Interviewer: The target is a DUF3263 domain-containing protein from Actinomycetes.

Its sequence is: MRRCHVDGAREPTSPGSGETPQLAERDTAILAFEGRWWRSPGAKEEAIRLEFSLSAARYYQLLAVLIDSPLALAYDPMLVKRLQRMREARAVARAGRSLTLRD

The starting nanobody, numbered sequentially along its chain, is: EVQLVESGGGLVQAGGSLRLSCAASGFTVSSLFMDWYRQAPGKQRVVVASIDTDGSTWYSNSVKGRFTISRDNAKNTVYLQMNSLKPEDTAVYYCAALLLRGGGGSPEYWGQGTQVTVSS

Designer: All the structures and binding changes here are computed predictions, not observations.

Interviewer: Should I expect P107Q, in the binder's CDR3, to boost binding?

Designer: No, expect a decline. Neither the starting design nor this variant has a reliably predicted position on the target, so contacts cannot explain it. The starting design remains the reference, meaning the best design so far, on which each new variant is built.

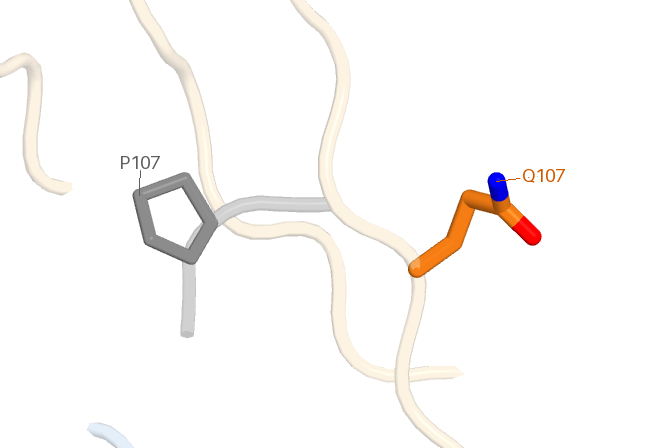
P107Q, with the old binder laid onto the new pose, shows the old side chain in gray and the new in orange, while target residues, blue in other close-ups, are too distant to appear. Throughout, dashed lines are the polar contacts of just the one model drawn; the discussion ignores those that don't recur across predictions.

Interviewer: Would W58Y, in CDR2, be a gain or a loss for binding?

Designer: A predicted gain. The binder now takes up a defined position, with Y58 against the target's M78 and K81. Tyrosine may fit these long, flexible side chains better than the bulkier tryptophan, though there are no dependable old contacts to compare. W58Y joins the reference.

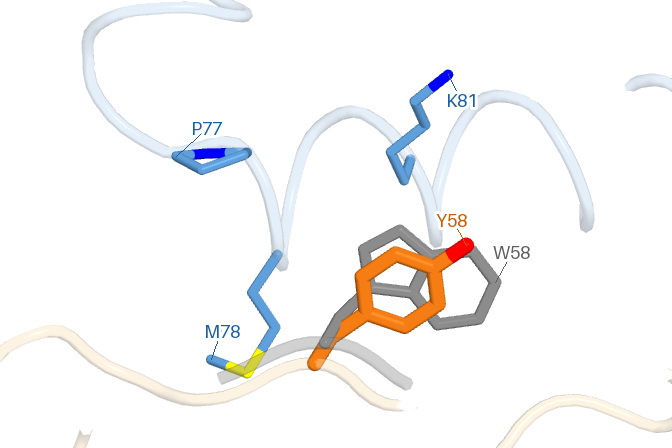
W58Y is shown with the target's P77, M78 and K81.

Interviewer: What's the effect of G102A, in CDR3?

Designer: Neutral, by prediction. The glycine only grazes the target's R90, and the alanine only grazes its A93, so the added methyl group seems to find little to hold.

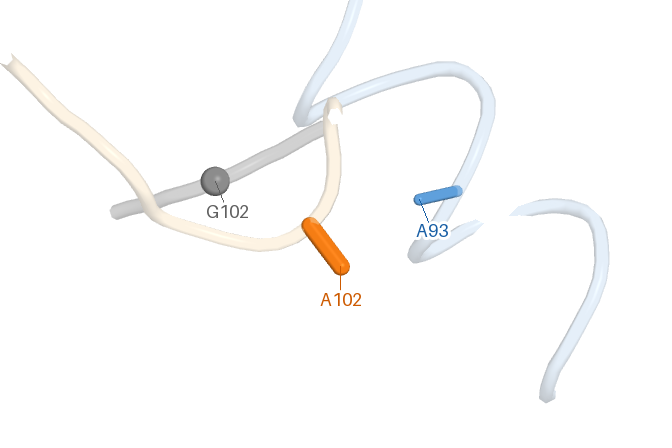
G102A is shown with the target's A93.

Interviewer: Should I expect a boost from S50Q, in CDR2?

Designer: No, a decline is predicted. The serine hydrogen-bonds to the target's R82, whereas with glutamine the binder's placement becomes uncertain. A longer polar side chain may be hard to accommodate there. The reference keeps serine.

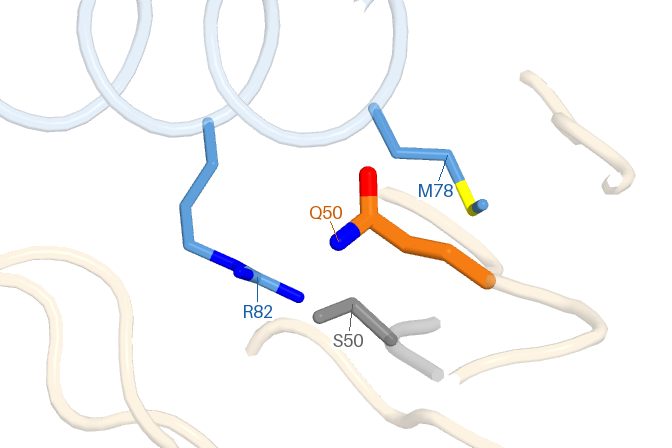
S50Q appears beside the target's M78 and R82.

Interviewer: Would L98A, in CDR3, be a gain or a loss?

Designer: Neither one, as modelled. Leucine rests against the target's M86, while alanine only brushes M86 and R82, and the binder's S50 loses its hydrogen bond to that arginine. The contacts don't explain why this costs so little. Leucine stays.

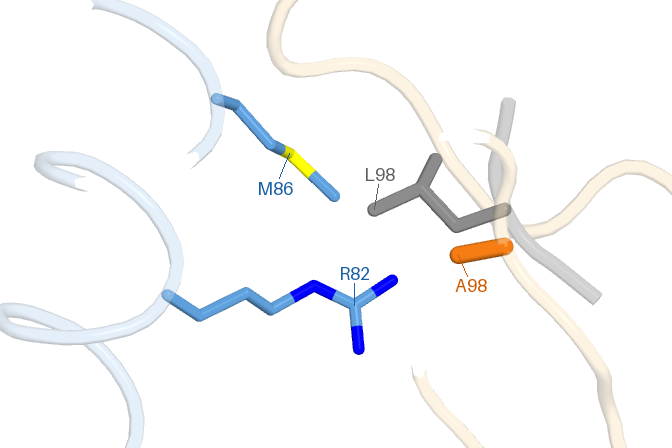
L98A is shown with the target's R82 and M86.

Interviewer: And the effect of L98Y?

Designer: Negative, in the prediction. Where leucine meets the target's M86, tyrosine leaves the binder without a convincing placement. Since alanine is tolerated, I suspect this spot accepts a smaller side chain more readily than a large, rigid ring.

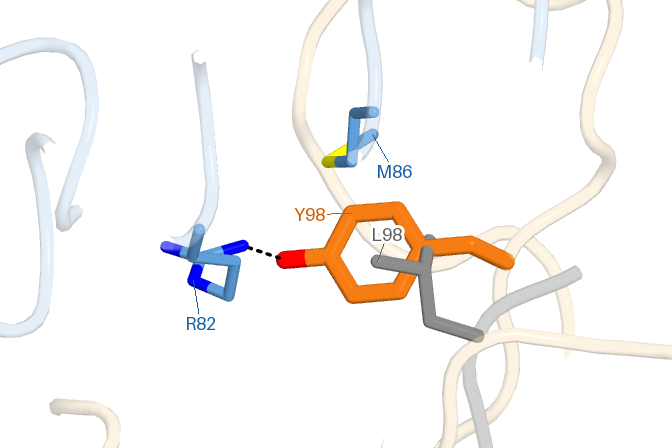
L98Y is shown with the target's R82 and M86.

Interviewer: Should I expect R101T, in CDR3, to boost binding?

Designer: Yes, a boost is predicted. Arginine skims the target's A89, R90 and A93, while threonine settles against A89. The binder's F33 stops packing against the target's R85, but the variant still comes out ahead. A shorter side chain without positive charge plausibly suits this arginine-rich helix. R101T is carried forward.

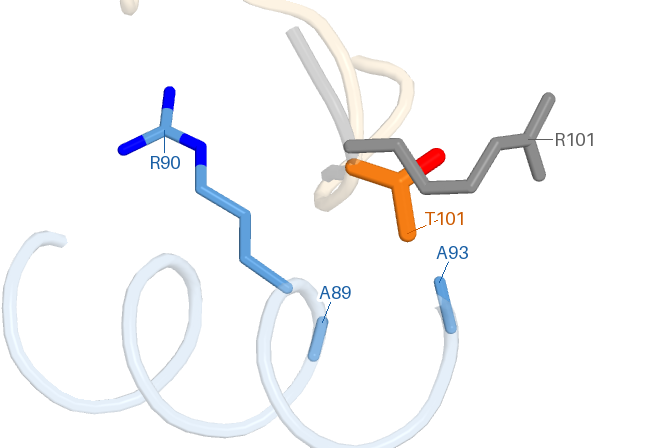
R101T appears with the target's A89, R90 and A93.

Interviewer: Would P107S, in CDR3, be a gain or a loss?

Designer: A large predicted loss. Proline makes only glancing contact with the target's R82, yet with serine the binder has no dependable placement. Glutamine also fares poorly here, so proline's restricted backbone may help shape the loop.

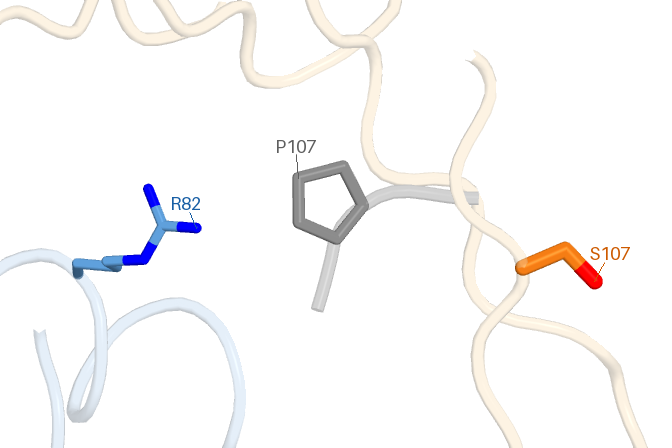
P107S, laid onto the earlier design's pose, is shown with the target's R82.

Interviewer: What does D52Q, in CDR2, do for binding?

Designer: Negative, as computed. Aspartate forms a salt bridge with the target's R85, and neutral glutamine merely lies against it. That arginine gains a salt bridge to the binder's D54 and packing from F33, while losing packing from the binder's L100. The rearrangement apparently cannot replace a charge at position 52.

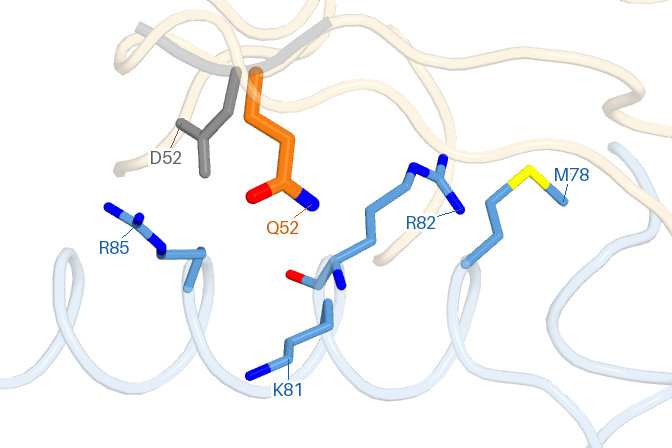
D52Q is shown with the target's M78, K81, R82 and R85.

Interviewer: Should I expect S50K, in CDR2, to improve binding?

Designer: No, expect a steep decline. In this reference, serine lightly touches the target's M78 and R82. With lysine, no reliable arrangement emerges, possibly because it brings positive charge toward the target's K81 and R82.

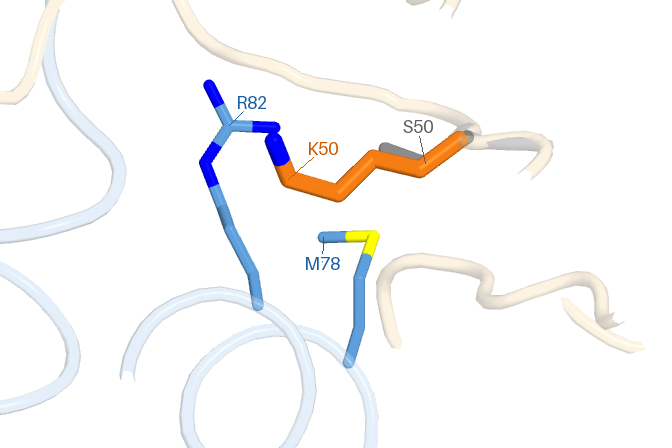
S50K, laid onto the earlier design's pose, appears with the target's M78 and R82.

Interviewer: Is T53I, also in CDR2, a gain or a loss?

Designer: A modelled loss. Threonine just reaches the target's R85, whereas isoleucine makes no lasting contact, and the binder's L100 also loses its packing against that arginine. A small side chain with a hydroxyl may suit this charged neighbour better than a hydrocarbon does.

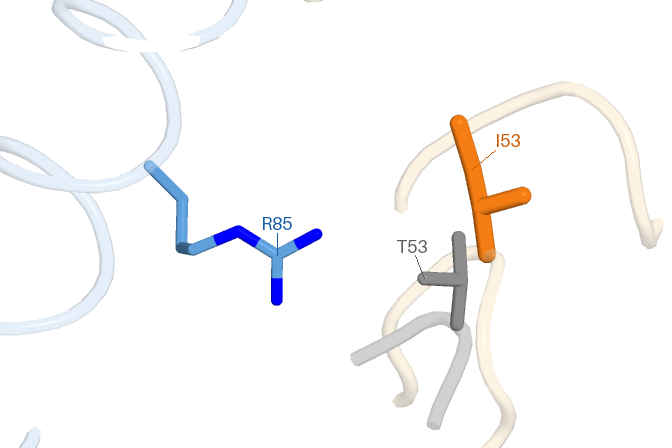
T53I is shown with the target's R85.

Interviewer: What's the effect of S50D?

Designer: Negative, the prediction says. Aspartate turns serine's faint contacts with the target's M78 and R82 into a salt bridge with R82, while the binder's F33 replaces L100 against the target's R85. Stripping water from a charged group is costly, and the bridge may not repay that cost.

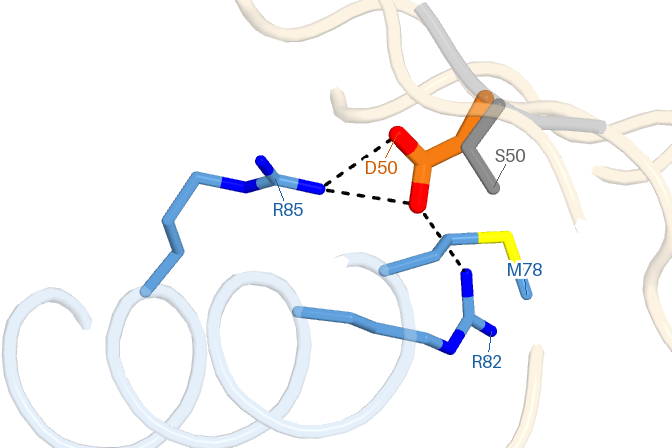
S50D appears with the target's M78, R82 and R85.

Interviewer: Should I expect T101D, in CDR3, to boost binding?

Designer: No, expect essentially no change. Both side chains lie against the target's A89, and the binder's D52 adds packing against the target's R85. This suggests that the earlier gain here owes more to removing arginine than to anything unique about threonine. The reference keeps threonine.

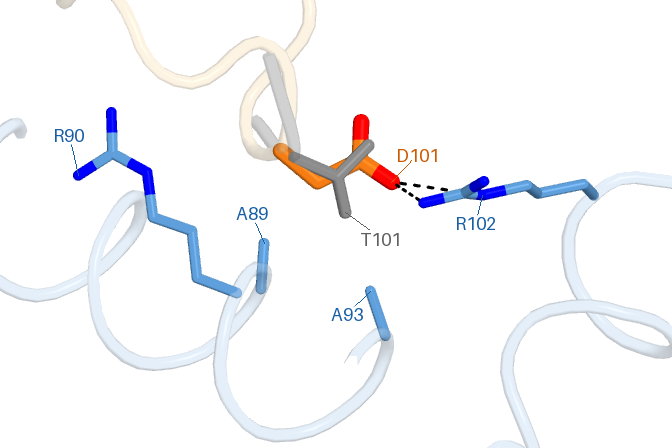
T101D is shown with the target's A89, R90, A93 and R102.

Interviewer: Would G105S, further along CDR3, be a gain or a loss?

Designer: Neither one is predicted. Glycine brushes the target's R82, M86 and R90, while serine hydrogen-bonds to its K44. The binder's S106 also gains a hydrogen bond to the target's W38 backbone, and the binder's F33 meets the target's R85. Bonds from a flexible loop may do little more than replace bonds to water.

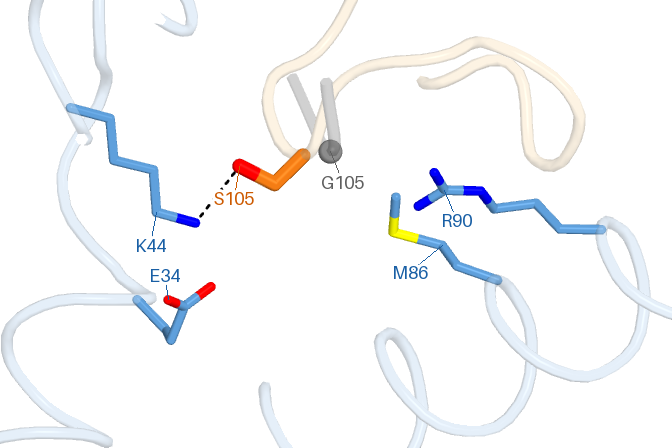
G105S appears with the target's E34, K44, M86 and R90.

Interviewer: And G105A?

Designer: Neutral, as modelled. Alanine keeps glycine's faint contacts and also skims the target's E34 and K44. New hydrogen bonds join the binder's G104 backbone to the target's R90, and the binder's S106 to the target's W38 backbone. Again, extra contacts from this stretch bring no evident advantage, so glycine stays.

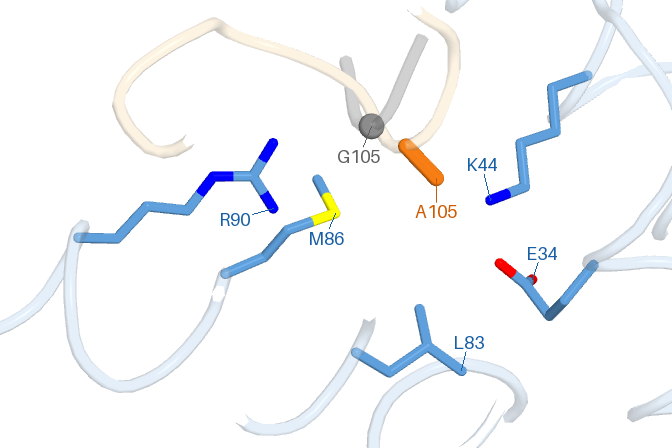
G105A is shown with the target's E34, K44, L83, M86 and R90.

Interviewer: Should I expect S50W, in CDR2, to boost binding?

Designer: Yes, a large boost is predicted. Serine hardly reaches the target's M78 and R82, but tryptophan lies against M78, K81 and R82 and hydrogen-bonds to the M78 backbone. The binder's F33 and S60 gain packing against the target's R85 and M78, respectively. Meanwhile, the binder's Y37 loses its hydrogen bond to the target's R82, and the binder's L100 its packing against the target's R85.

Lysine and arginine have hydrocarbon stems beneath their charged tips. My inference is that a broad ring covers those stems and the methionine in a way that glutamine, lysine and aspartate cannot. S50W enters the reference.

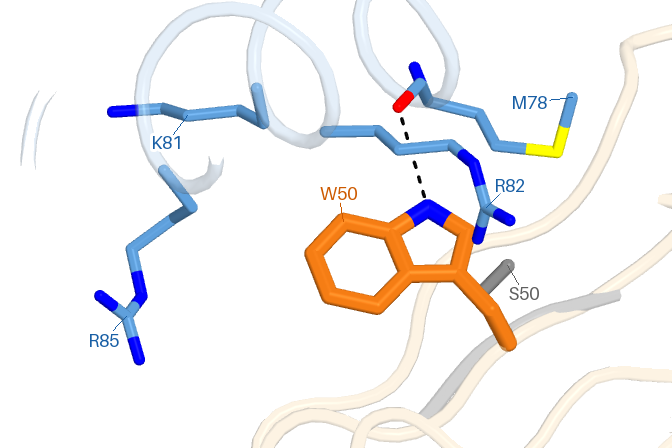
S50W appears with the target's M78, K81, R82 and R85.

Interviewer: Would D54E, in CDR2, be a gain or a loss?

Designer: A large loss, by prediction. Neither aspartate nor glutamate holds a steady contact with the target, although the binder's S60 loses its packing against the target's M78. The contacts don't account for so large a drop. The longer side chain might disturb the loop's shape, but that is conjecture.

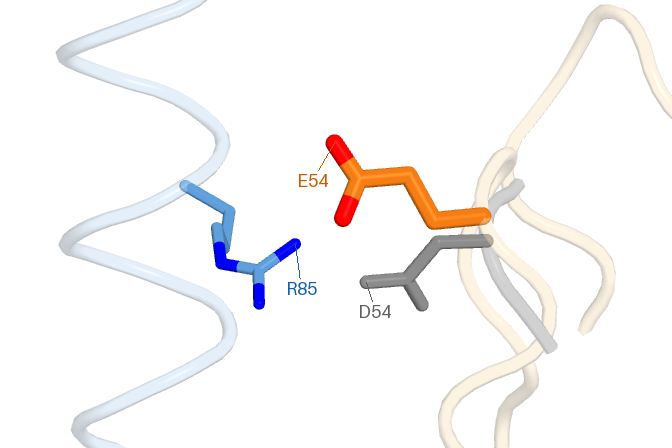
D54E is shown with the target's R85.

Interviewer: What's the effect of W50T?

Designer: Negative, and strongly so in the prediction. Threonine only grazes the target's M78 and R82, giving up tryptophan's packing across M78, K81 and R82 and its backbone hydrogen bond. The binder's S60 also comes away from that methionine. This supports the idea that the site favors a broad ring.

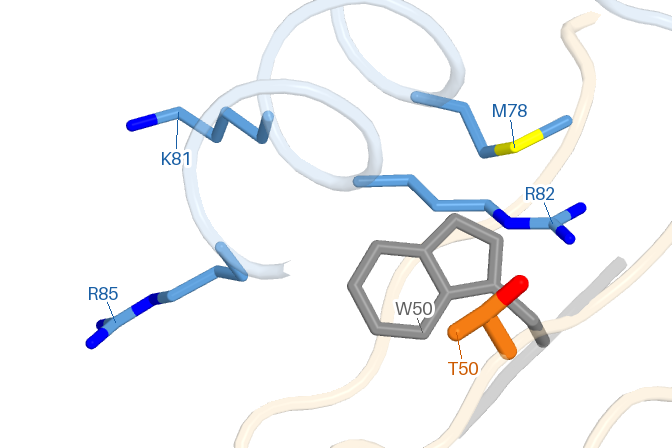
W50T appears with the target's M78, K81, R82 and R85.

Interviewer: Which design comes out best overall?

Designer: The one carrying the replacements W58Y, R101T and S50W. It is predicted to bind far better than the starting design, with moderate confidence in the modelled interface.

Its sequence is: EVQLVESGGGLVQAGGSLRLSCAASGFTVSSLFMDWYRQAPGKQRVVVAWIDTDGSTYYSNSVKGRFTISRDNAKNTVYLQMNSLKPEDTAVYYCAALLLTGGGGSPEYWGQGTQVTVSS

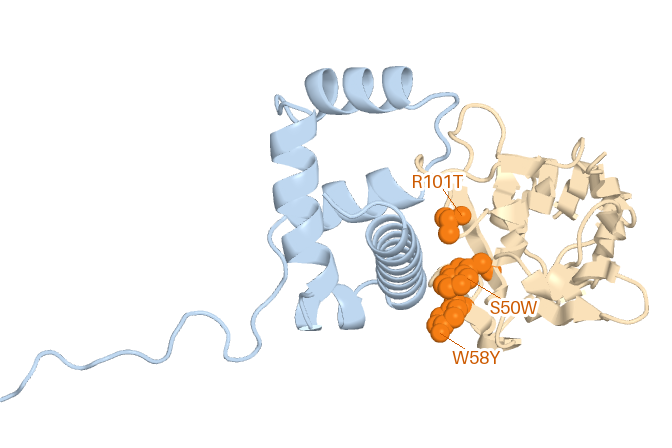
The whole complex shows the target in pale blue and the binder in pale orange, with the side chains from S50W, W58Y and R101T as orange spheres.

Interviewer: So what does this target want from a binder?

Designer: The predictions favor covering the target's helical face from M78 to A93. The binder's W50 and Y58 put aromatic rings against the target's M78 and K81, with the binder's S60 alongside, and the binder's F33 lies across the target's R82 and R85. Those arginines form salt bridges with the binder's D35 and D52, respectively, and the binder's T53 hydrogen-bonds to the target's R85. Further along, the binder's L98 meets the target's M86, though alanine does about as well. The binder's T101 now rests against the target's A93, at a position where threonine or aspartate is favored over arginine.

The framework holds another patch. The binder's Y37, R45 and W110 gather around the target's W37, and the binder's Q44 and V46 meet the target's R36. Backbone hydrogen bonds link the binder's R45 and V47 to the target's W37 and G35. No variant alters these binder positions, or F33, D35 or S60, so their value is inferred from the structure alone.

Within the binder, the predictions favor keeping D52, T53, D54 and P107, even though the latter two make little or no direct contact. They argue against small polar, flexible polar or charged side chains in place of W50, and against tyrosine at 98. Extra hydrogen bonds from the glycine-rich stretch of CDR3 bring no predicted benefit.